The target was an HTH lysR-type domain-containing protein from Chloroflexota, possibly a single domain of it.

Target sequence (residues unprefixed): MELRQLISFYHVARLRSVSKAARTLELGQPTVTTHLRKLEDEFDIVLFDRIKRPIQLTSEGSTLLELVTPVIQAVDTLKNPKRTTASAEDHS

Starting antibody Fv (heavy chain H:, light chain L:, each numbered sequentially): VH: EVKLVESGGGLVAPGGSLKLSCAASGFTVSTNNMSWVRQTPEKRLEWVAYINGILNLIYYPDTVKGRFTISRDNAKNTLYLQMSSLKSEDTAIYYCIRVGAPDQYWGQGTTLTVSS VL: DVLMTQTPLSLPVSLGDQASISCRSSQTLLDFYGDYRLEWYLQKPGQSPKLLIYRASNRYSGVPDRFSGSGSGTDFTLKISRVEAEDLGVYYCFQTLYFPRTFGGGTKLEIK

Computed backbone of the complex, before any changes:
Amino acid sequence: MELRQLISFYHVARLRSVSKAARTLELGQPTVTTHLRKLEDEFDIVLFDRIKRPIQLTSEGSTLLELVTPVIQAVDTLKNPKRTTASAEDHS
Amino acid sequence: EVKLVESGGGLVAPGGSLKLSCAASGFTVSTNNMSWVRQTPEKRLEWVAYINGILNLIYYPDTVKGRFTISRDNAKNTLYLQMSSLKSEDTAIYYCIRVGAPDQYWGQGTTLTVSS
Amino acid sequence: DVLMTQTPLSLPVSLGDQASISCRSSQTLLDFYGDYRLEWYLQKPGQSPKLLIYRASNRYSGVPDRFSGSGSGTDFTLKISRVEAEDLGVYYCFQTLYFPRTFGGGTKLEIK
């Protein structure tokens, strides 16, 4: 499991599109797909519903997204610590 | 090297209970995907329990749901299968598996016989 | 549940022959990435099952290249190009796309 794979998963899940995630990450679509496949192999689960349009998470995929979201947000905060000074959010 | 060693099989009367153990070495049970698969006397294979190590998702087929419980003890690095309300059709060799492709491992199996 | 049907139930062969084992699923095994979530296992006498093929066509580490998997949709085939004595045992297909994960009924490969 590598951070790049989690980042790819996060963006595909939120944008509901491999092509949009690839553009956002400045990656090829095959690279993004490879990241997702490696995550599925490591977690031994199916992350996306193959039938639905636009792309939808399985229940297992939704569980992973809940776990991954704070990791991605922490990385963003680490990269841009001053970006959040004016937009500090309430927490509960 | 990865090893899985099942134990705790035996002869049990219908309606009885038994707990199987699977001692693991060479990897951490708590962070790996683990399964139990059984093989009947007729040589049929049936998946009977699954635990996803990282997500803590647990699955059972309807044939054992409510009667079998997969669990683990991280301190002992051991996977368990608690079985209750046993039936004659539960008679089988039970295998412990670290799930994965390409890195999959099976134990040697332990035998449960349910007979009156 | 996905029903997995294997044919034949028993396959007698001479050493050196090609063997072909069929597996049919009651639903497509196609995943999001265009792969088929179908595995093949061999159980030799007195041993636990061992993985041979994953994702319908990929050989597991250490599996000889005389083993090949193919198929799509609901129909899958395992071929052994030249059967050796060490290939005796029962072959199972297994689907991993849906819970509950399900095995085929097995095919016994017998010499002679």

All structures and binding outcomes described here were predicted by computation, not measured.

The first variant put glutamate in place of L:Leu30, a CDR-L1 residue that only grazed Arg50 in a target loop. It would seem from the prediction that this left affinity higher. The glutamate lay against Arg50 and formed a salt bridge, probably giving the arginine a polar partner that leucine could not provide. This became the working design.

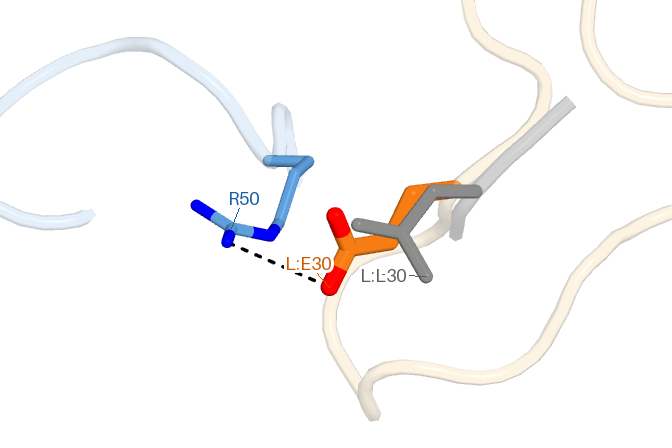
Glutamate in place of L:Leu30 beside Arg50, with the old side chain gray, the new one orange and target residues blue. Each close-up shows one of several predicted models, with close polar atoms joined by dashes; the text counts only contacts that most of the models share.

Serine in place of L:Arg37 altered a CDR-L1 residue that formed a salt bridge with Glu40 on a target helix. The variant was predicted to bind worse and was dropped. Serine made no lasting contact, although L:Tyr33 gained a hydrogen bond to the Leu36 backbone and L:Asp31 no longer sat close to Glu40. So short a side chain may have left this part of the interface unsupported.

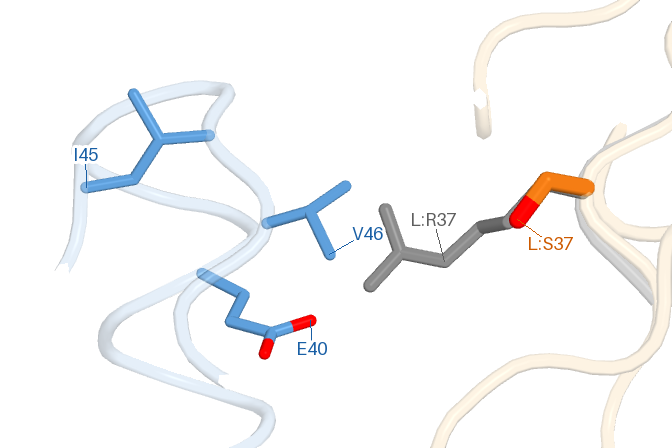
Serine in place of L:Arg37, with Glu40, Ile45 and Val46.

Alanine went in place of L:Tyr98, which brushed Ile51 from CDR-L3. Computed binding was on par with that of the working design, which stayed as it was. Alanine did not reach the target, and L:Leu97 lost its packing on Val46, suggesting that neither contact contributed much.

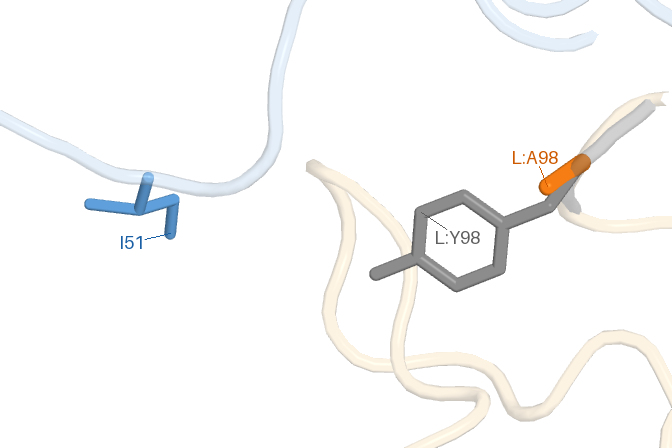
Alanine in place of L:Tyr98, with Ile51.

With histidine in place of L:Arg37, the salt-bridge partner of Glu40, the binder appeared in the model to bind just as tightly. Histidine only skimmed Val46, so the bridge was apparently dispensable; a medium-sized polar ring may have filled space that serine left empty. The working design kept arginine.

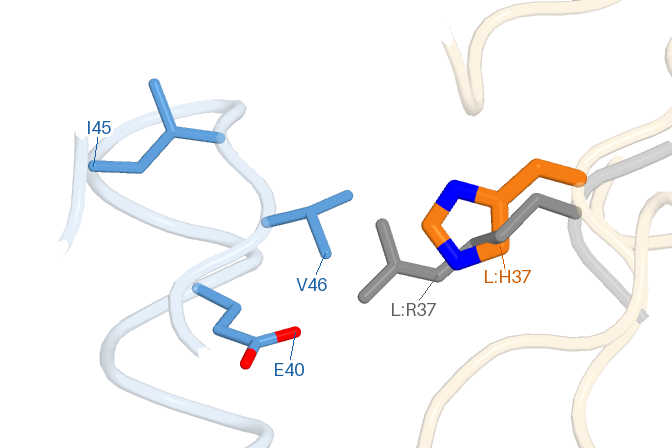
Histidine in place of L:Arg37, with Glu40, Ile45 and Val46.

Tyrosine in place of L:Arg37 again replaced the side chain paired with Glu40. Predicted engagement of the target waned sharply, and the mutation was discarded. The complex could not be modelled with confidence, so no contacts explained the result. The larger, rigid ring may simply not have fitted.

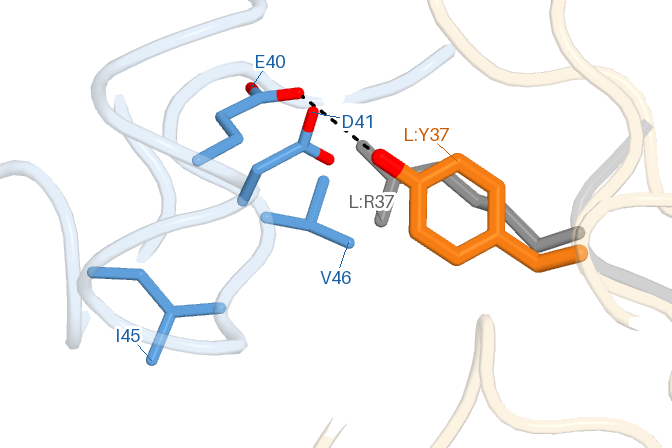
Tyrosine in place of L:Arg37, with Glu40, Asp41, Ile45 and Val46.

When arginine was put in place of L:Phe99, a CDR-L3 residue in marginal contact with Glu60 on a target helix, predicted affinity rose. The arginine formed a salt bridge with Glu60, and its positive charge probably suited this acidic surface better than a nonpolar ring. It joined L:Glu30 in the working design.

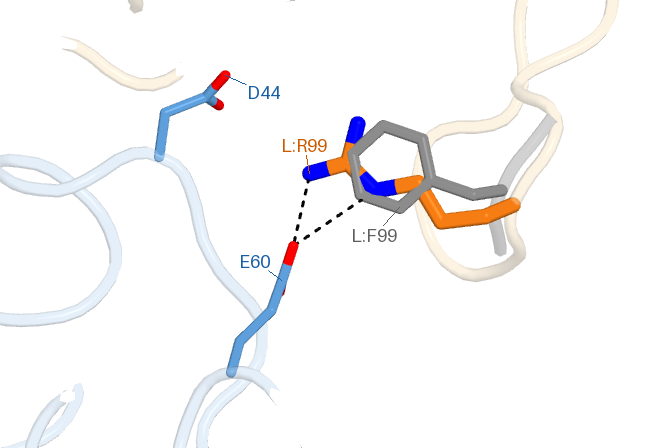
Arginine in place of L:Phe99, with Asp44 and Glu60.

Glutamine in place of L:Phe32 changed the CDR-L1 ring that rested on Val18, Phe48 and Ile55. It would seem that this left modelled affinity far lower. Glutamine hydrogen-bonded to Glu40 and lay against Arg50 instead, which likely could not make up for leaving the hydrophobic patch uncovered. Phenylalanine stayed.

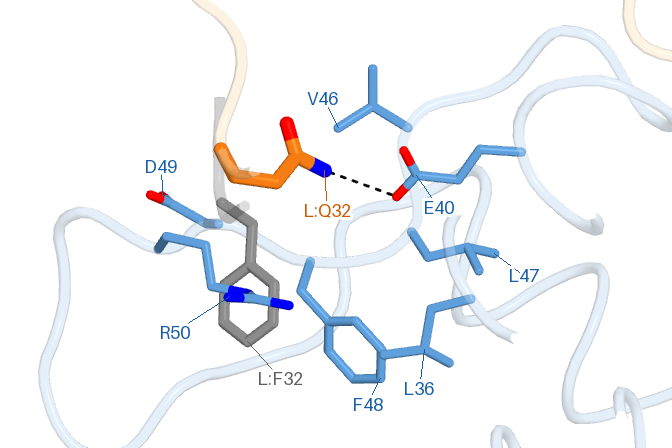
Glutamine in place of L:Phe32, with nearby residues including Glu40, Phe48 and Arg50.

Aspartate went in place of H:Asn33, which reached from CDR-H1 to hydrogen-bond with the Glu42 backbone and pack on Asp44. The prediction was that this variant bound worse, and it was set aside. Aspartate still touched Asp44 but lost the hydrogen bond, while elsewhere H:Leu57 gained contact with Thr63 and L:Tyr33 lost contact with Thr33. The likely cause was trading a hydrogen-bond donor for a negative charge beside another carboxylate.

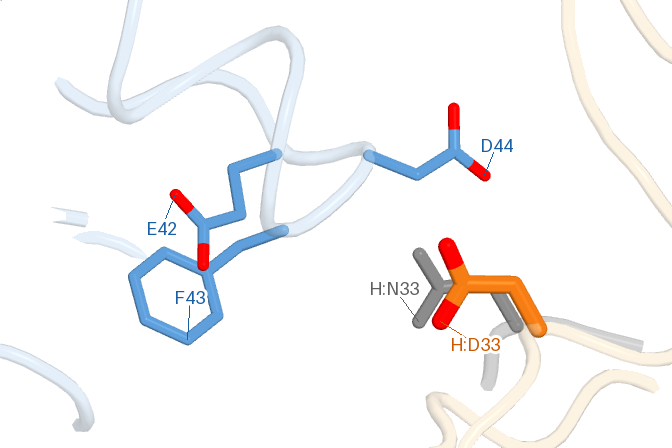
Aspartate in place of H:Asn33, with Glu42, Phe43 and Asp44.

Asparagine was put in place of L:Arg55, the CDR-L2 residue that formed a salt bridge with Asp41. Computed binding was worse than that of the working design, so arginine was retained. The shorter, neutral asparagine held no contact with the target, and added packing of L:Glu30 on Arg50 apparently did not offset the lost charge pair.

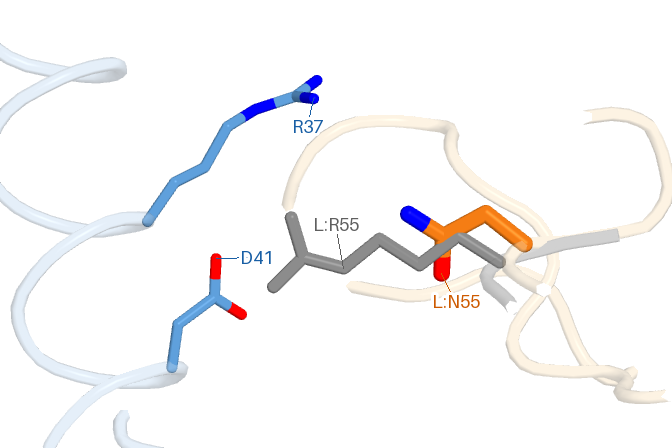
Asparagine in place of L:Arg55, with Arg37 and Asp41.

With isoleucine in place of L:Phe32, the ring covering Val18, Phe48 and Ile55, the binder was expected to bind less tightly. Isoleucine kept Phe48 and touched Arg50 but missed Val18 and Ile55. Elsewhere, L:Arg55 pressed against the like-charged Arg37, and H:Tyr59 lost its hydrogen bond to Glu60. The drop was smaller than with glutamine, suggesting that hydrophobicity helped but that the patch also needed the ring's breadth. The mutation was not kept.

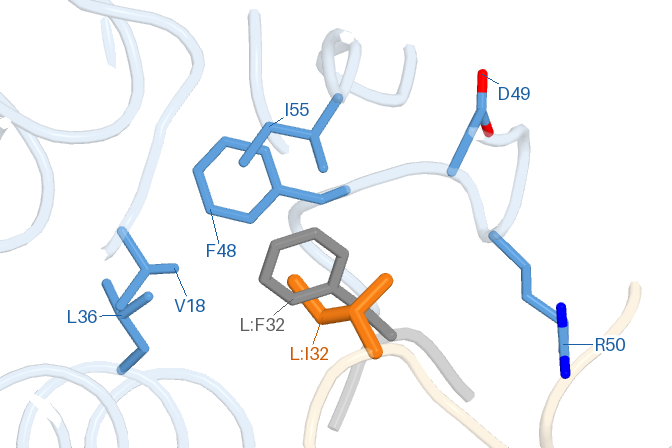
Isoleucine in place of L:Phe32, with nearby residues including Val18, Phe48, Arg50 and Ile55.

Histidine in place of H:Asn33 revisited the position that bonded to the Glu42 backbone and touched Asp44. Predicted engagement of the target intensified. Histidine preserved both contacts and added packing on Phe43; H:Ile54 also gained contact with Glu42 and L:Glu30 with Arg50, while H:Leu57 lost contact with Glu60. The ring probably offered more surface while still donating a hydrogen bond, without aspartate's negative charge. It entered the working design.

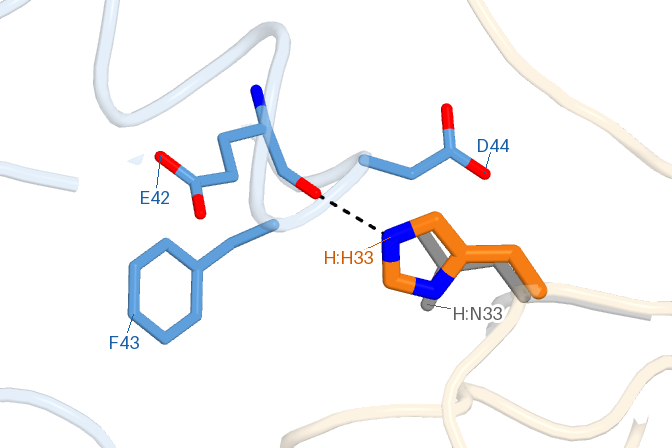
Histidine in place of H:Asn33, with Glu42, Phe43 and Asp44.

When glutamine was put in place of L:Glu30, which packed on Arg50 and paired with its charge, computed affinity held. Glutamine hydrogen-bonded to Arg50, so the earlier gain over leucine probably came from having a polar partner there, charged or not. Glutamate remained.

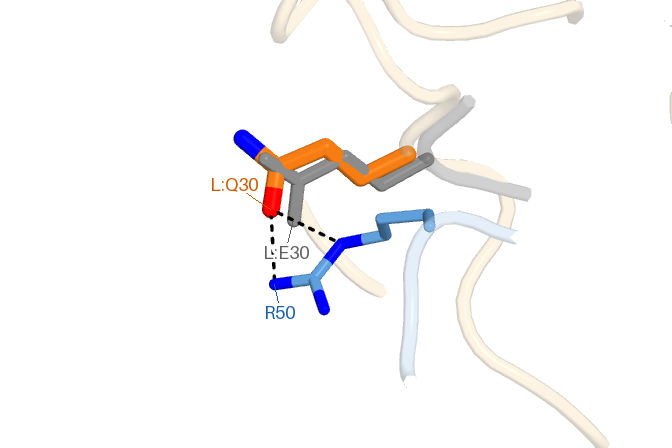
Glutamine in place of L:Glu30, with Arg50.

Serine went in place of H:Asn32, a CDR-H1 residue without a stable target contact. It would seem that this left predicted affinity where it was. Serine made none either, which probably explained the indifference, and it was not adopted.

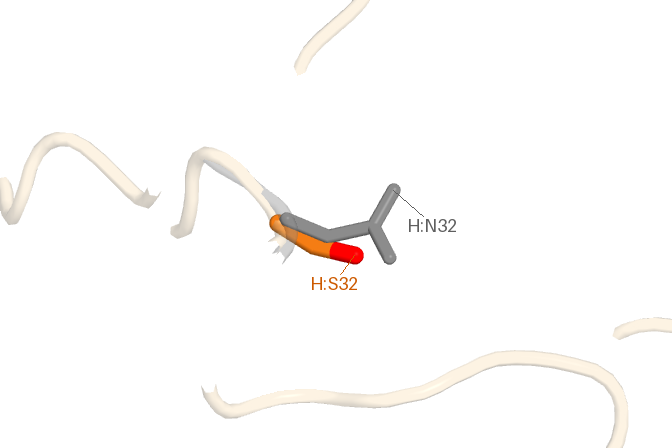
Serine in place of H:Asn32, with no target residue near enough to draw.

Leucine in place of H:Gly100 added bulk at a CDR-H3 position that had no persistent contact with the target. The variant was modelled as binding about equally well. Even the larger side chain found nothing on the target to pack against, and glycine stayed.

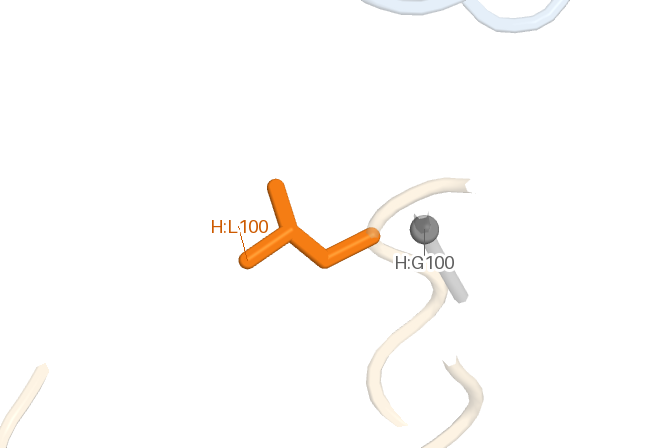
Leucine in place of H:Gly100, with no target residue in close range.

Serine was put in place of L:Leu97, which packed on Val46 from CDR-L3. Expected binding matched that of the working design, which was left unchanged. Serine only grazed Val46, but L:Arg37 now packed against that residue and may have compensated.

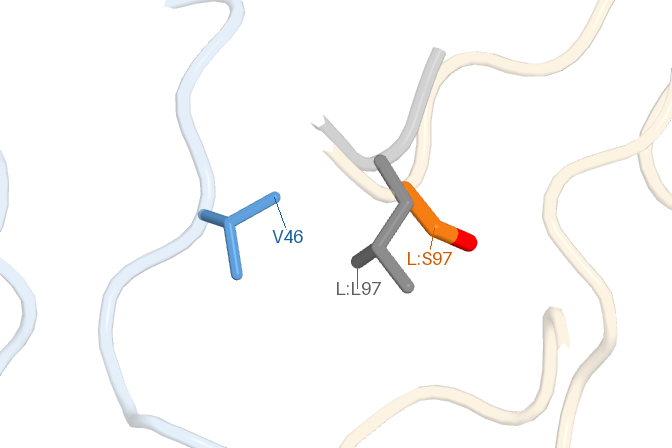
Serine in place of L:Leu97, with Val46.

With serine in place of H:Asp103, a CDR-H3 residue that made no regular target contact, the binder was predicted to bind just as tightly. Serine also stayed clear of the target, so the charge here seemed to matter little. The mutation was not carried forward.

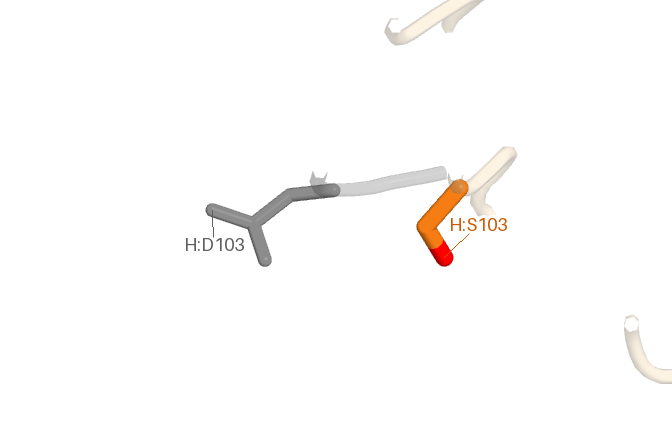
Serine in place of H:Asp103, with no target residue close enough to show.

The best design overall carried glutamate in place of L:Leu30, arginine in place of L:Phe99 and histidine in place of H:Asn33. It was predicted to bind far better than the starting Fv, with moderate confidence in the modelled interface.

Final sequence: VH: EVKLVESGGGLVAPGGSLKLSCAASGFTVSTNHMSWVRQTPEKRLEWVAYINGILNLIYYPDTVKGRFTISRDNAKNTLYLQMSSLKSEDTAIYYCIRVGAPDQYWGQGTTLTVSS VL: DVLMTQTPLSLPVSLGDQASISCRSSQTLEDFYGDYRLEWYLQKPGQSPKLLIYRASNRYSGVPDRFSGSGSGTDFTLKISRVEAEDLGVYYCFQTLYRPRTFGGGTKLEIK

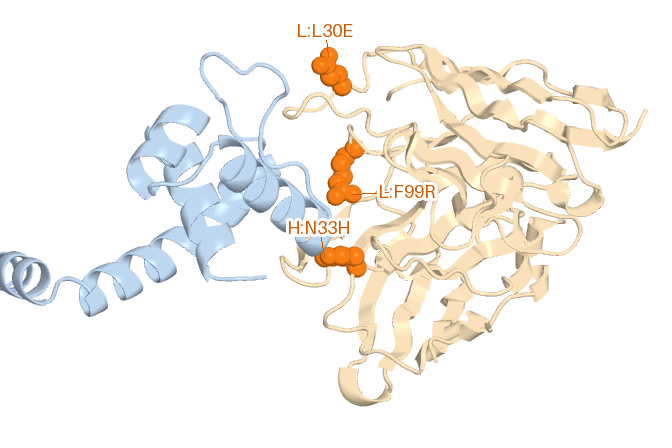
The final complex, with the target pale blue, the binder pale orange and side chains that differ from the start shown as orange spheres.

The predictions favored a broad aromatic side chain at L:32, over Val18, Phe48 and Ile55, and positive charges facing the target's acids, notably L:Arg55 at Asp41 and L:Arg99 at Glu60. They also favored a hydrogen-bond donor with packing surface at H:33, beside Glu42 to Asp44, and glutamate or glutamine at L:30 for Arg50. Opposite Glu40, arginine or histidine served at L:37. Further contacts, never mutated, came from L:Tyr33 and L:Asp35 on the helix bearing Arg37, H:Tyr50 and L:Arg101 on Asp44, H:Asn52, H:Ile54 and H:Leu55 around Phe43, and H:Tyr59 on Glu60.

The predictions disfavored a smaller or polar residue at L:32, an acid at H:33, a short neutral residue at L:55, and serine or especially tyrosine at L:37. The mutations tried at H:32, H:100, H:103, L:97 and L:98 made little difference to predicted binding.